The target was the bacterial sulfur reduction protein DsrE.

Target sequence: MAKKKILSVLSHTEYGNLEDSDIGLFASAFAPVAGSQVTILLAGDAVNYGVRGQEGTGIEIAGGKVQPGFLIETDIRSVQQANIPVYAFTEDLAERGIEASELVEGIETISRKEYGRFVDRFDTVWNW

Starting minibinder: DEAFFDAVLDLLDALNDLKNAIYDPYSSRRELRRRKRELRRSFRDFRRAYRELRRSDPDEAAKYREIARRLVQMYRRAMAAANQ

The predicted pose of the binder on its target:
């Protein structure tokens, strides 16, 4: 079975505020279980998911349940431990006053100017 | 087991396609109808695959019960949004 390379862009909610971010992380964490290769790109308000030390509510990740009260960065660390690379747009971080040094270690940054070349590496793009 | 995973990936693809069509101001009514039909088909295939997993390997299927419930919720919400 050929591995599908998926770029999963997390940026905003369409059906409701909190559940859309939950859904994007769920889909991103599940796809490798099914044999796909996944890369996460944090865009817009979702770049806040990458900031260290934030307290948040629990988030359910595919294959398991994150206990309530875990830090939001724990969810990002969990997907990184599953070999899912995480990127964030440089410009979106800057718009929100977030320095790269504030991000969970291992999160790469990429300019929106590079997006077209970046997306060419993948077979499909999900937007959540 | 592989059939179930493939059906879930197809469903997620169709959910994402419909979501994007709903919120793209340039999407035609024809495109929206096409994405709705594709999502319905993917959902039927997912339900069939999960029923087959429950029959053939009930312990494995139980591991994905909450996942399956959430996918039903995502499907219902996407269709509700598309019909408004």
């Amino acid at each position: 079975m050929a591995k599908k390379k998926i770029l999963s862009v997390l940026s905003h909610t369409e059906y409701g505020n909190l559940e859309d971010s939950d859904i994007g992380l769920f889909a991103s964490a599940f796809a490798p279980v099914a044999g796909s290769q996944v890369t996460i790109l944090l865009a817009g308000d979702a770049v806040n998911y990458g900031v260290r030390g934030q307290e948040g509510t629990g988030i359910e990740i595919a294959g398991g349940k994150v206990q309530p009260g875990f830090l939001i960065e724990t969810d990002i660390r969990s997907v990184q431990q599953a070999n899912i690379p995480v990127y964030a747009f440089t410009e979106d971080l800057a718009e929100r006053g977030i320095e790269a040094s504030e991000l969970v270690e291992g999160i790469e940054t990429i300019s929106r100017k590079e997006y077209g070349r970046f997306v060419d590496r993948f077979d499909t793009v999900w937007n959540w | 087991d592989e059939a179930f995973f493939d059906a879930v990936l197809d469903l997620l693809d169709a959910l994402n396609d419909l979501k994007n069509a709903i919120y793209d101001p340039y999407s035609s009514r024809r495109e929206l109808r096409r994405r709705k039909r594709e999502l319905r088909r993917s959902f039927r295939d997912f339900r069939r695959a999960y029923r087959e997993l429950r029959r053939s390997d009930p312990d494995e299927a139980a591991k994905y019960r909450e996942i399956a419930r959430r996918l039903v919720q995502m499907y219902r919400r996407a269709m509700a949004a598309a019909n408004q």

Every structure and outcome here was computed, with nothing measured in a lab.

## Trial 1

Changing the binder's V to I at position 8, L to H at 9 and A to F at 81 was predicted to impair binding. In helix 1, V8 had rested on target F30 and L9 on target A31 and A34, while A81 had no stable contact. The variant could not be placed reliably. Polar histidine may have suited those alanines poorly, but the start remained the current lead.

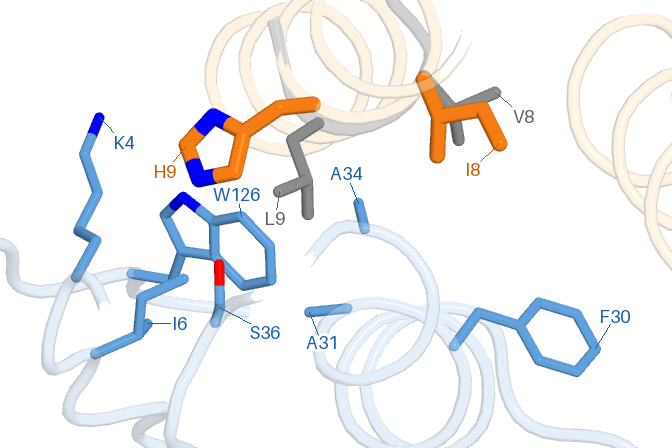
L to H at 9 and V to I at 8 near target F30, A31 and A34, with old side chains gray, new ones orange and target residues blue. Throughout, dashed lines are the polar contacts of just the one model drawn; some don't hold up in repeat predictions, and the text doesn't count them.

## Trial 2

V to T at position 8, D to Q at 13 and K to H at 19 left predicted binding about the same. T8 lost target F30, and neutral Q13 gave up the salt bridge to target K4 but still hydrogen-bonded to W126. H19 lay against target W128, as lysine had. Neither lost contact seemed essential.

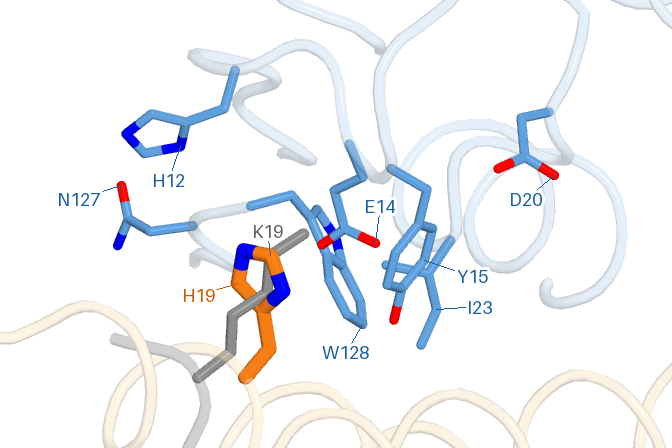
K to H at 19, with target E14 and W128.

## Trial 3

With D to E at position 13, K to R at 19 and Y to H at 23, predicted binding was again comparable. E13 merely leaned on target W126, losing aspartate's polar bonds, while R19 kept target W128 and paired with acidic E14. H23 lost a marginal touch on target Y15, and binder L12 and L71 picked up target F26. Gains and losses may have cancelled.

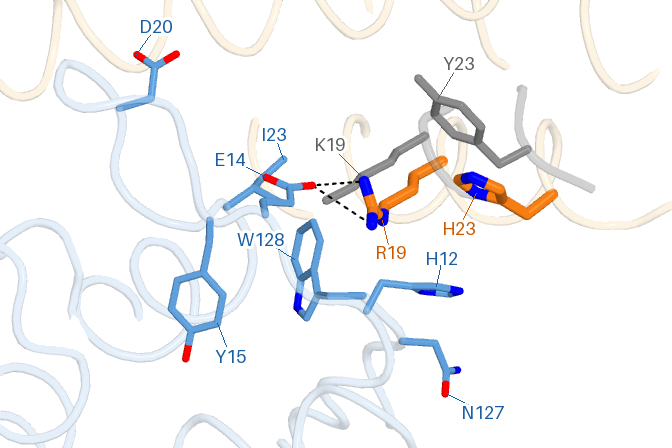
K to R at 19 and Y to H at 23, with target E14, Y15 and W128.

## Trial 4

N to D at position 16 and I to L at 67 gave a poorer predicted binder, with no dependable pose. N16 had nestled against target W126 and W128 and hydrogen-bonded to the N127 backbone, while I67, in helix 3, had touched target F30. Aspartate brings a charge and lacks asparagine's hydrogen-bond donor, a plausible but unisolated cause.

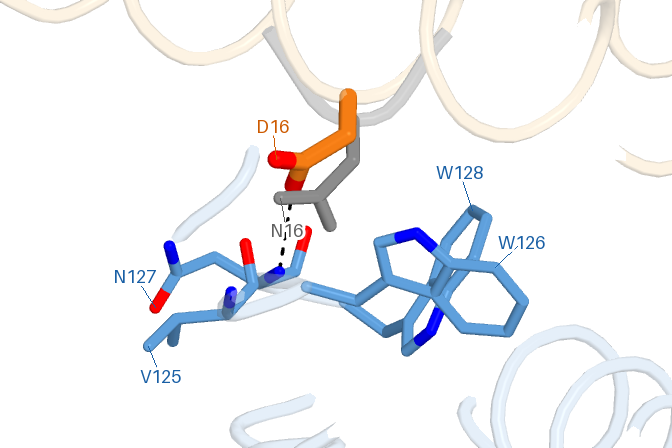
N to D at 16, with target W126, N127 and W128.

## Trial 5

D to N at position 13, N to Q at 16 and N to Q at 20 were predicted to impair binding severely. No trustworthy pose emerged. Position 13 had already tolerated a neutral amide, and binder N20 had only grazed target N127. Suspicion therefore fell on Q16, perhaps too long to reproduce asparagine's backbone bond.

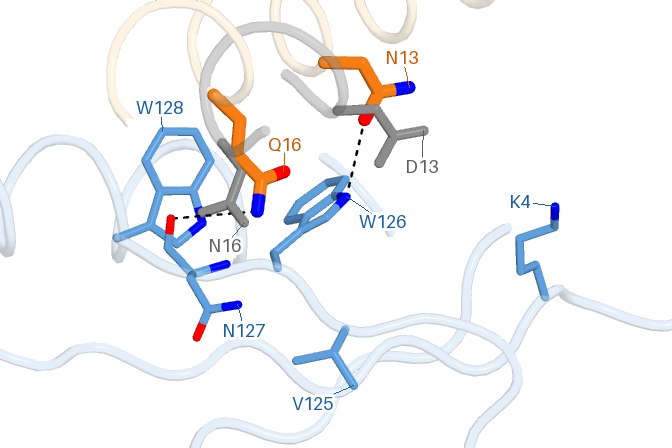
N to Q at 16 and D to N at 13, with target K4 and W126 to W128.

## Trial 6

A much poorer predicted binder came from N to L at position 20, E to K at 66 and L to K at 71. Binder N20 and L71 had only brushed target N127 and F26, respectively, and E66 had no lasting partner. The variant's placement was uncertain, and those faint contacts hardly explained the loss. A charge at 71 may have disturbed nonpolar packing.

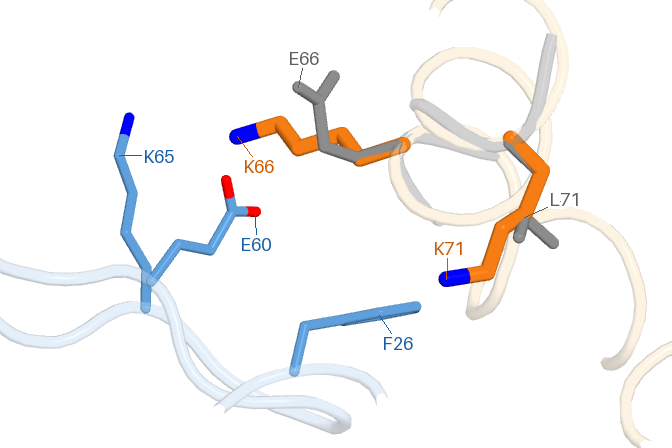
L to K at 71 and E to K at 66, laid onto the earlier pose near target F26, E60 and K65.

## Trial 7

L to A at position 15, R to E at 70 and R to Y at 77 were predicted to impair binding and left the pose unresolved. None of the original residues had held the target steadily, so the contacts offered no explanation.

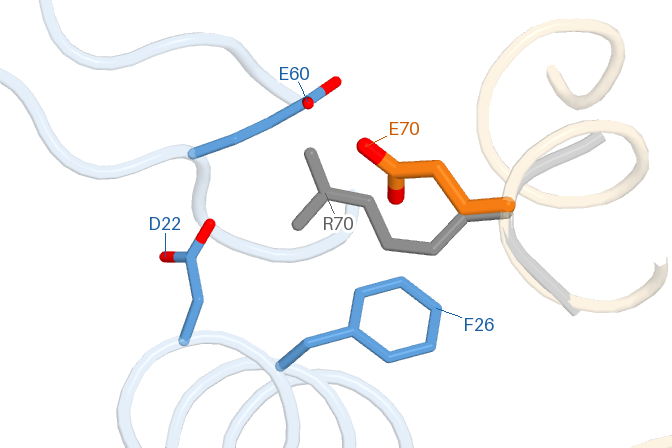
R to E at 70, laid onto the earlier pose near target D22, F26 and E60.

## Trial 8

D to A at position 13 and Y to T at 23 made little difference to predicted binding. The pose shifted, A13 scarcely reached target W126, and T23 lost the faint contact with target Y15. Alanine's side chain can form neither salt bridge nor hydrogen bond, so D13's bonds again looked dispensable.

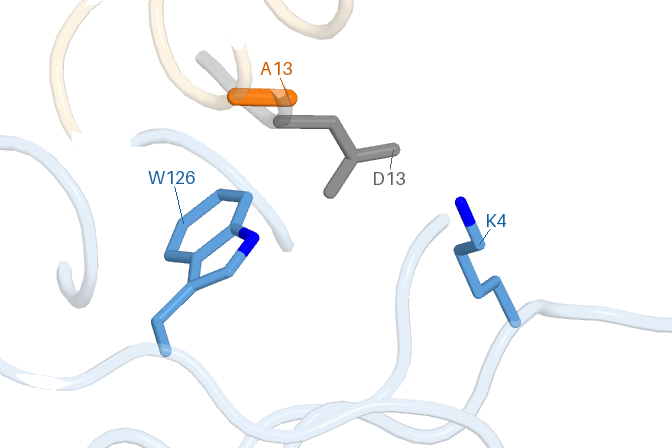
D to A at 13, with target K4 and W126.

## Trial 9

Predicted binding was heavily impaired by F to Y at position 5, L to S at 9 and N to Y at 16. No credible pose remained. F5 and L9 had covered target F30, A31, V33 and A34 between them. Hydroxyl groups on that greasy patch, or a bulky ring in N16's place, could have been responsible.

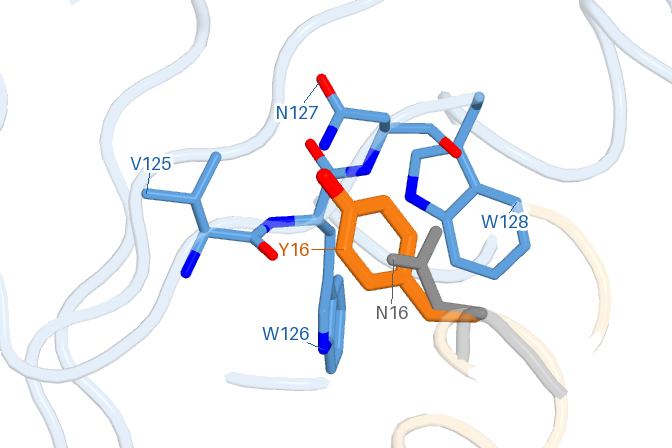
N to Y at 16, laid onto the earlier pose near target W126, N127 and W128.

## Trial 10

E to K at position 66, R to N at 70 and L to Y at 71 produced a poorer predicted binder. K66 stayed clear of the target, but the other two gained contacts: N70 hydrogen-bonded to target D20 and touched F26, and Y71 lay against target F26 and F30. Binder R77 also reached target N17. These gains did not explain the decline.

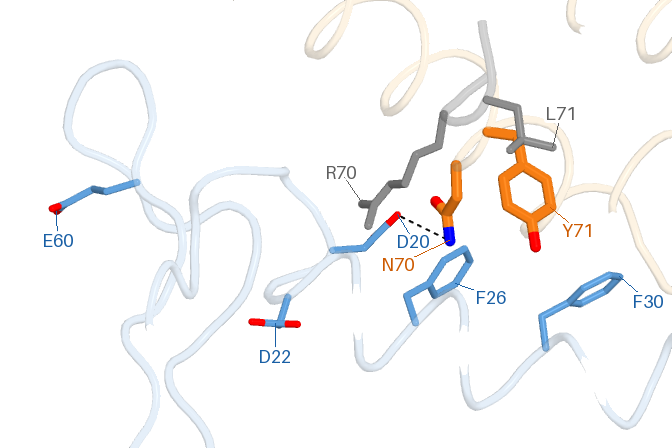
R to N at 70 and L to Y at 71, with target D20, F26 and F30.

## Trial 11

N to R at position 16 with R to D at 77 was predicted to impair binding sharply, leaving no reliable pose. R77 had lacked a steady partner, whereas N16 had fitted against the target's tryptophans. Every replacement of N16 had now accompanied a loss, suggesting a need for a small neutral amide, though none was tested alone.

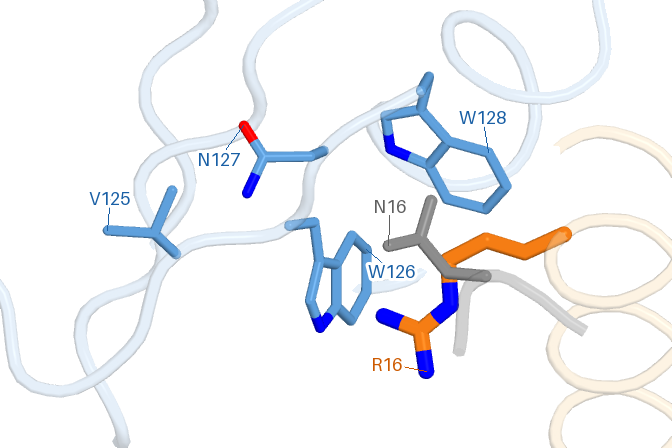
N to R at 16, with target W126, N127 and W128.

## Trial 12

L to F at position 9, Q to K at 73 and A to V at 78 were predicted to improve binding. In a shifted pose, the larger F9 kept target A31 and A34 and added F30 and W126. K73 formed a salt bridge with target D20, which glutamine had not engaged, while V78 made no steady contact.

Binder L12 traded target W126 for F26, K19 paired with target E14, R70 hydrogen-bonded to target S21, and D13 lost its bonds. No single change could be credited, but all three entered the current lead.

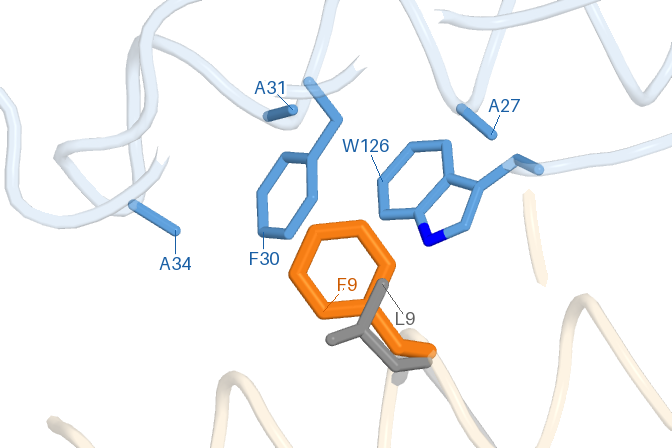
L to F at 9, with the old binder laid onto the new pose near target F30, A31, A34 and W126.

## Trial 13

I to M at position 67 and R to Q at 77 made a better predicted binder still. Flexible M67 lay on target F30 and V33, where isoleucine had met F26 and F30. R77 had only skimmed target E19 and D20, but the shorter Q77 settled against D20, S21 and I23 and hydrogen-bonded to the S21 backbone.

The pose moved again: binder F5, V8 and F9 left target F30, with V8 reaching A34 and F9 reaching K4 and I6. Helix 3 may have fitted more closely, and both changes were carried forward.

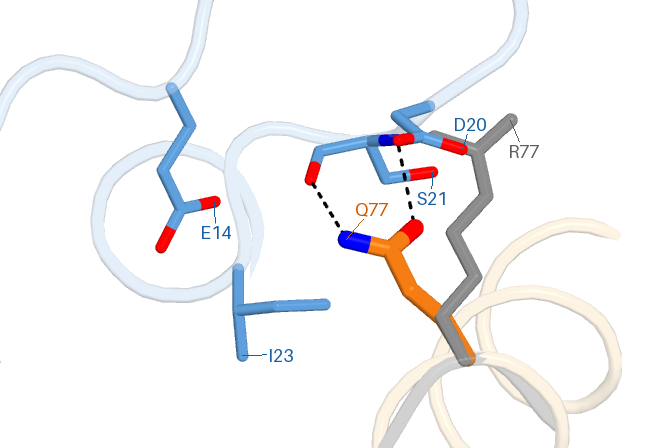
R to Q at 77, with the old binder laid onto the new pose near target D20, S21 and I23.

## Trial 14

F to L at position 9, K to Y at 19 and V to I at 78 were predicted to improve binding further. The restored L9 returned to target A31 and A34, whereas phenylalanine had drifted to K4, I6 and W126. Y19 set an aromatic ring against target W128, giving up lysine's contacts with E14 and I23. I78 touched target I23, as V78 by then had.

Binder K73 regained its bridge to target D20 and Q77 lost target S21. Better nonpolar fit may have outweighed the lost polar bonds. This became the current lead.

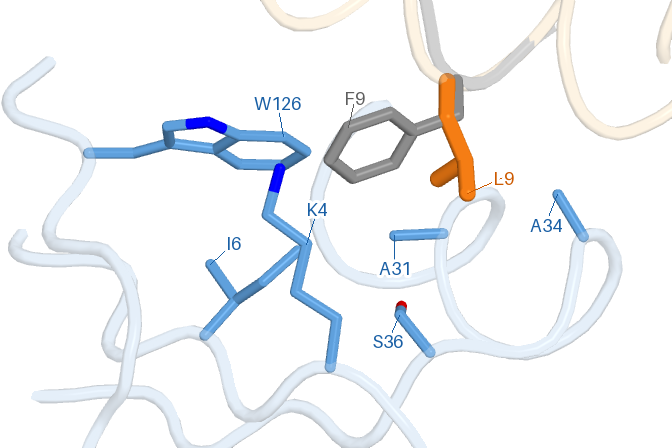
F to L at 9, with target K4, I6, A31, A34 and W126.

## Trial 15

F to Y at position 5, L to N at 9 and M to K at 67 yielded a far poorer predicted binder. Y5 and N9 both stayed on target A34 but lost V33 and A31, respectively. K67 swapped target V33 for F26, keeping its charged side chain beside F30, from which binder R70 and M74 withdrew. New hydrogen bonds, including N9's to the target A34 backbone, apparently could not offset making this nonpolar face more polar.

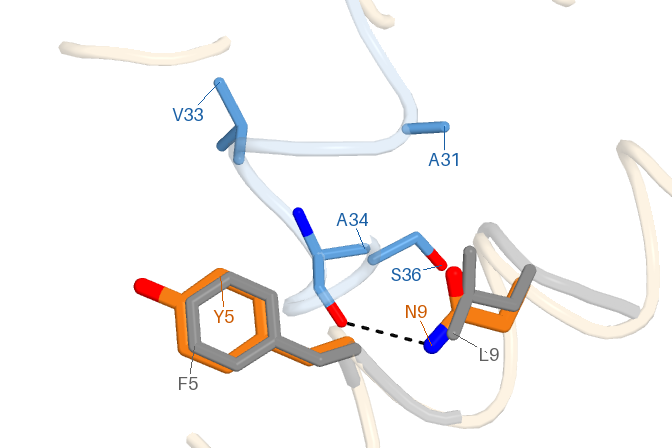
L to N at 9 and F to Y at 5, with target A31, V33 and A34.

## Trial 16

L to I at position 15, Y to N at 23 and L to A at 71 were predicted to impair binding greatly. I15 met target W128 more fully than leucine had, and position 23 stayed out of contact. A71 still touched target F30, and binder V8 reached it, but R70 and M74 lost it. The smaller alanine may have loosened helix 3's packing around that ring.

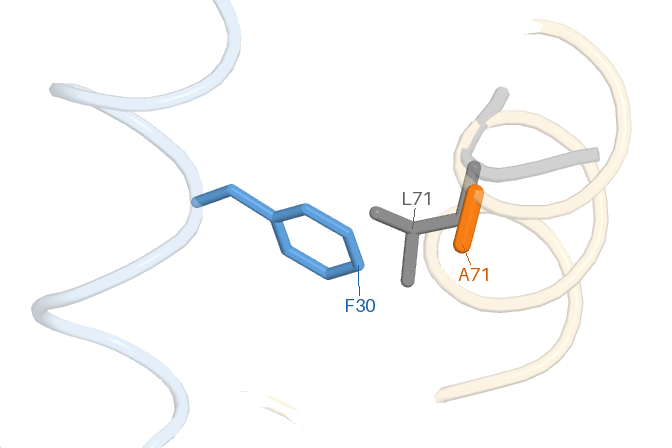
L to A at 71, with target F30.

## Trial 17

After F to D at position 5 and Y to H at 23, the design was a poorer predicted binder. D5 kept target A34 but lost V33, and binder K73's bridge to target D20 disappeared. Position 23 made no steady contact either way, so replacing a hydrophobic ring with a charge was the likelier cause.

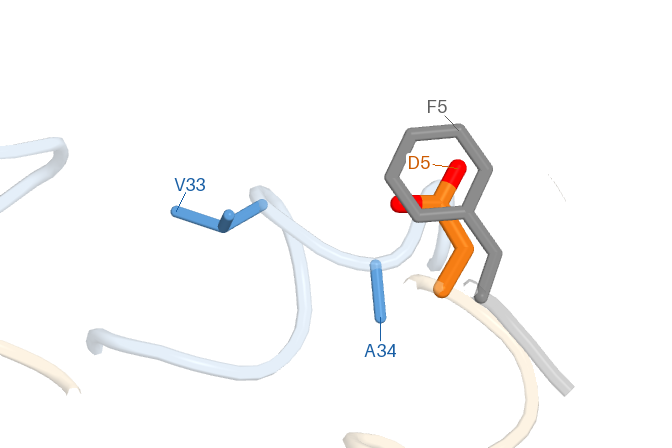
F to D at 5, with target V33 and A34.

## Trial 18

E to D at position 2 and S to A at 42, in helix 2, left predicted binding essentially unchanged. Neither position engaged the target before or after, and the current lead stood.

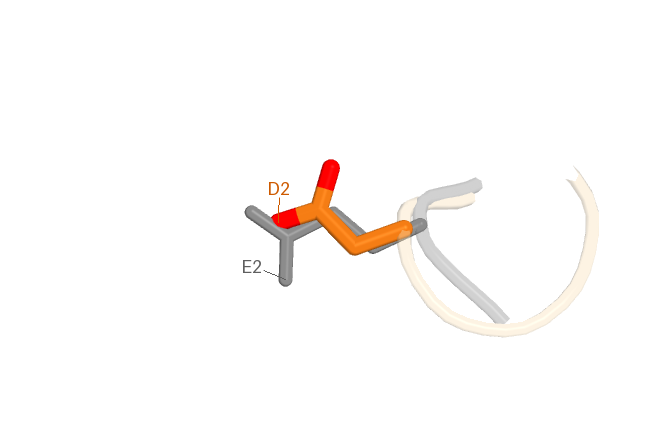
E to D at 2, with no target residue near enough to draw.

## What the predictions favor

The best design came from trial 14, a far better predicted binder than the start, with a confidently modelled interface. It carried Y19, M67, K73, Q77 and I78.

Final sequence: DEAFFDAVLDLLDALNDLYNAIYDPYSSRRELRRRKRELRRSFRDFRRAYRELRRSDPDEAAKYREMARRLVKMYRQIMAAANQ

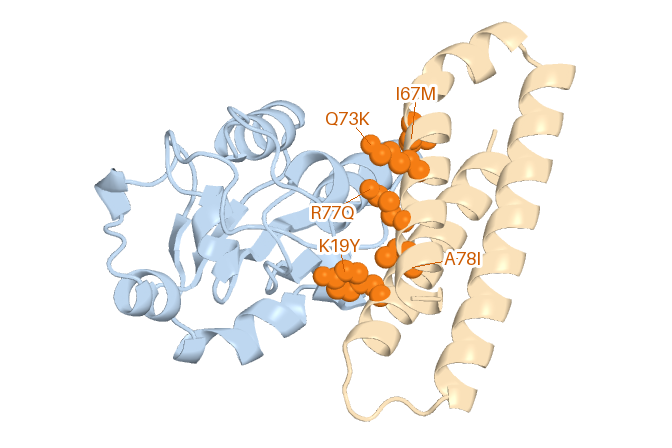
The final complex, with the target pale blue, the binder pale orange and side chains differing from the start as orange spheres.

The predictions favored hydrophobic cover for the target helix from I23 to A34. Binder F5, V8, L9 and L12 supplied it from helix 1, and Y64, M67, L71, M74 and I78 from helix 3, helped by R70 and Q77 lying against target F26 and I23, respectively. At the target's W126 to W128 strand, they favored asparagine at binder position 16 for the backbone hydrogen bond, with Y19 beside W128. Lysine at 73 complemented target D20, while binder positions 13 and 23 appeared permissive.

Although changes always came in groups, the predictions argued against replacing N16, putting polar or charged side chains at 5, 9 or 67, and exchanging L71 for a small, charged or aromatic residue.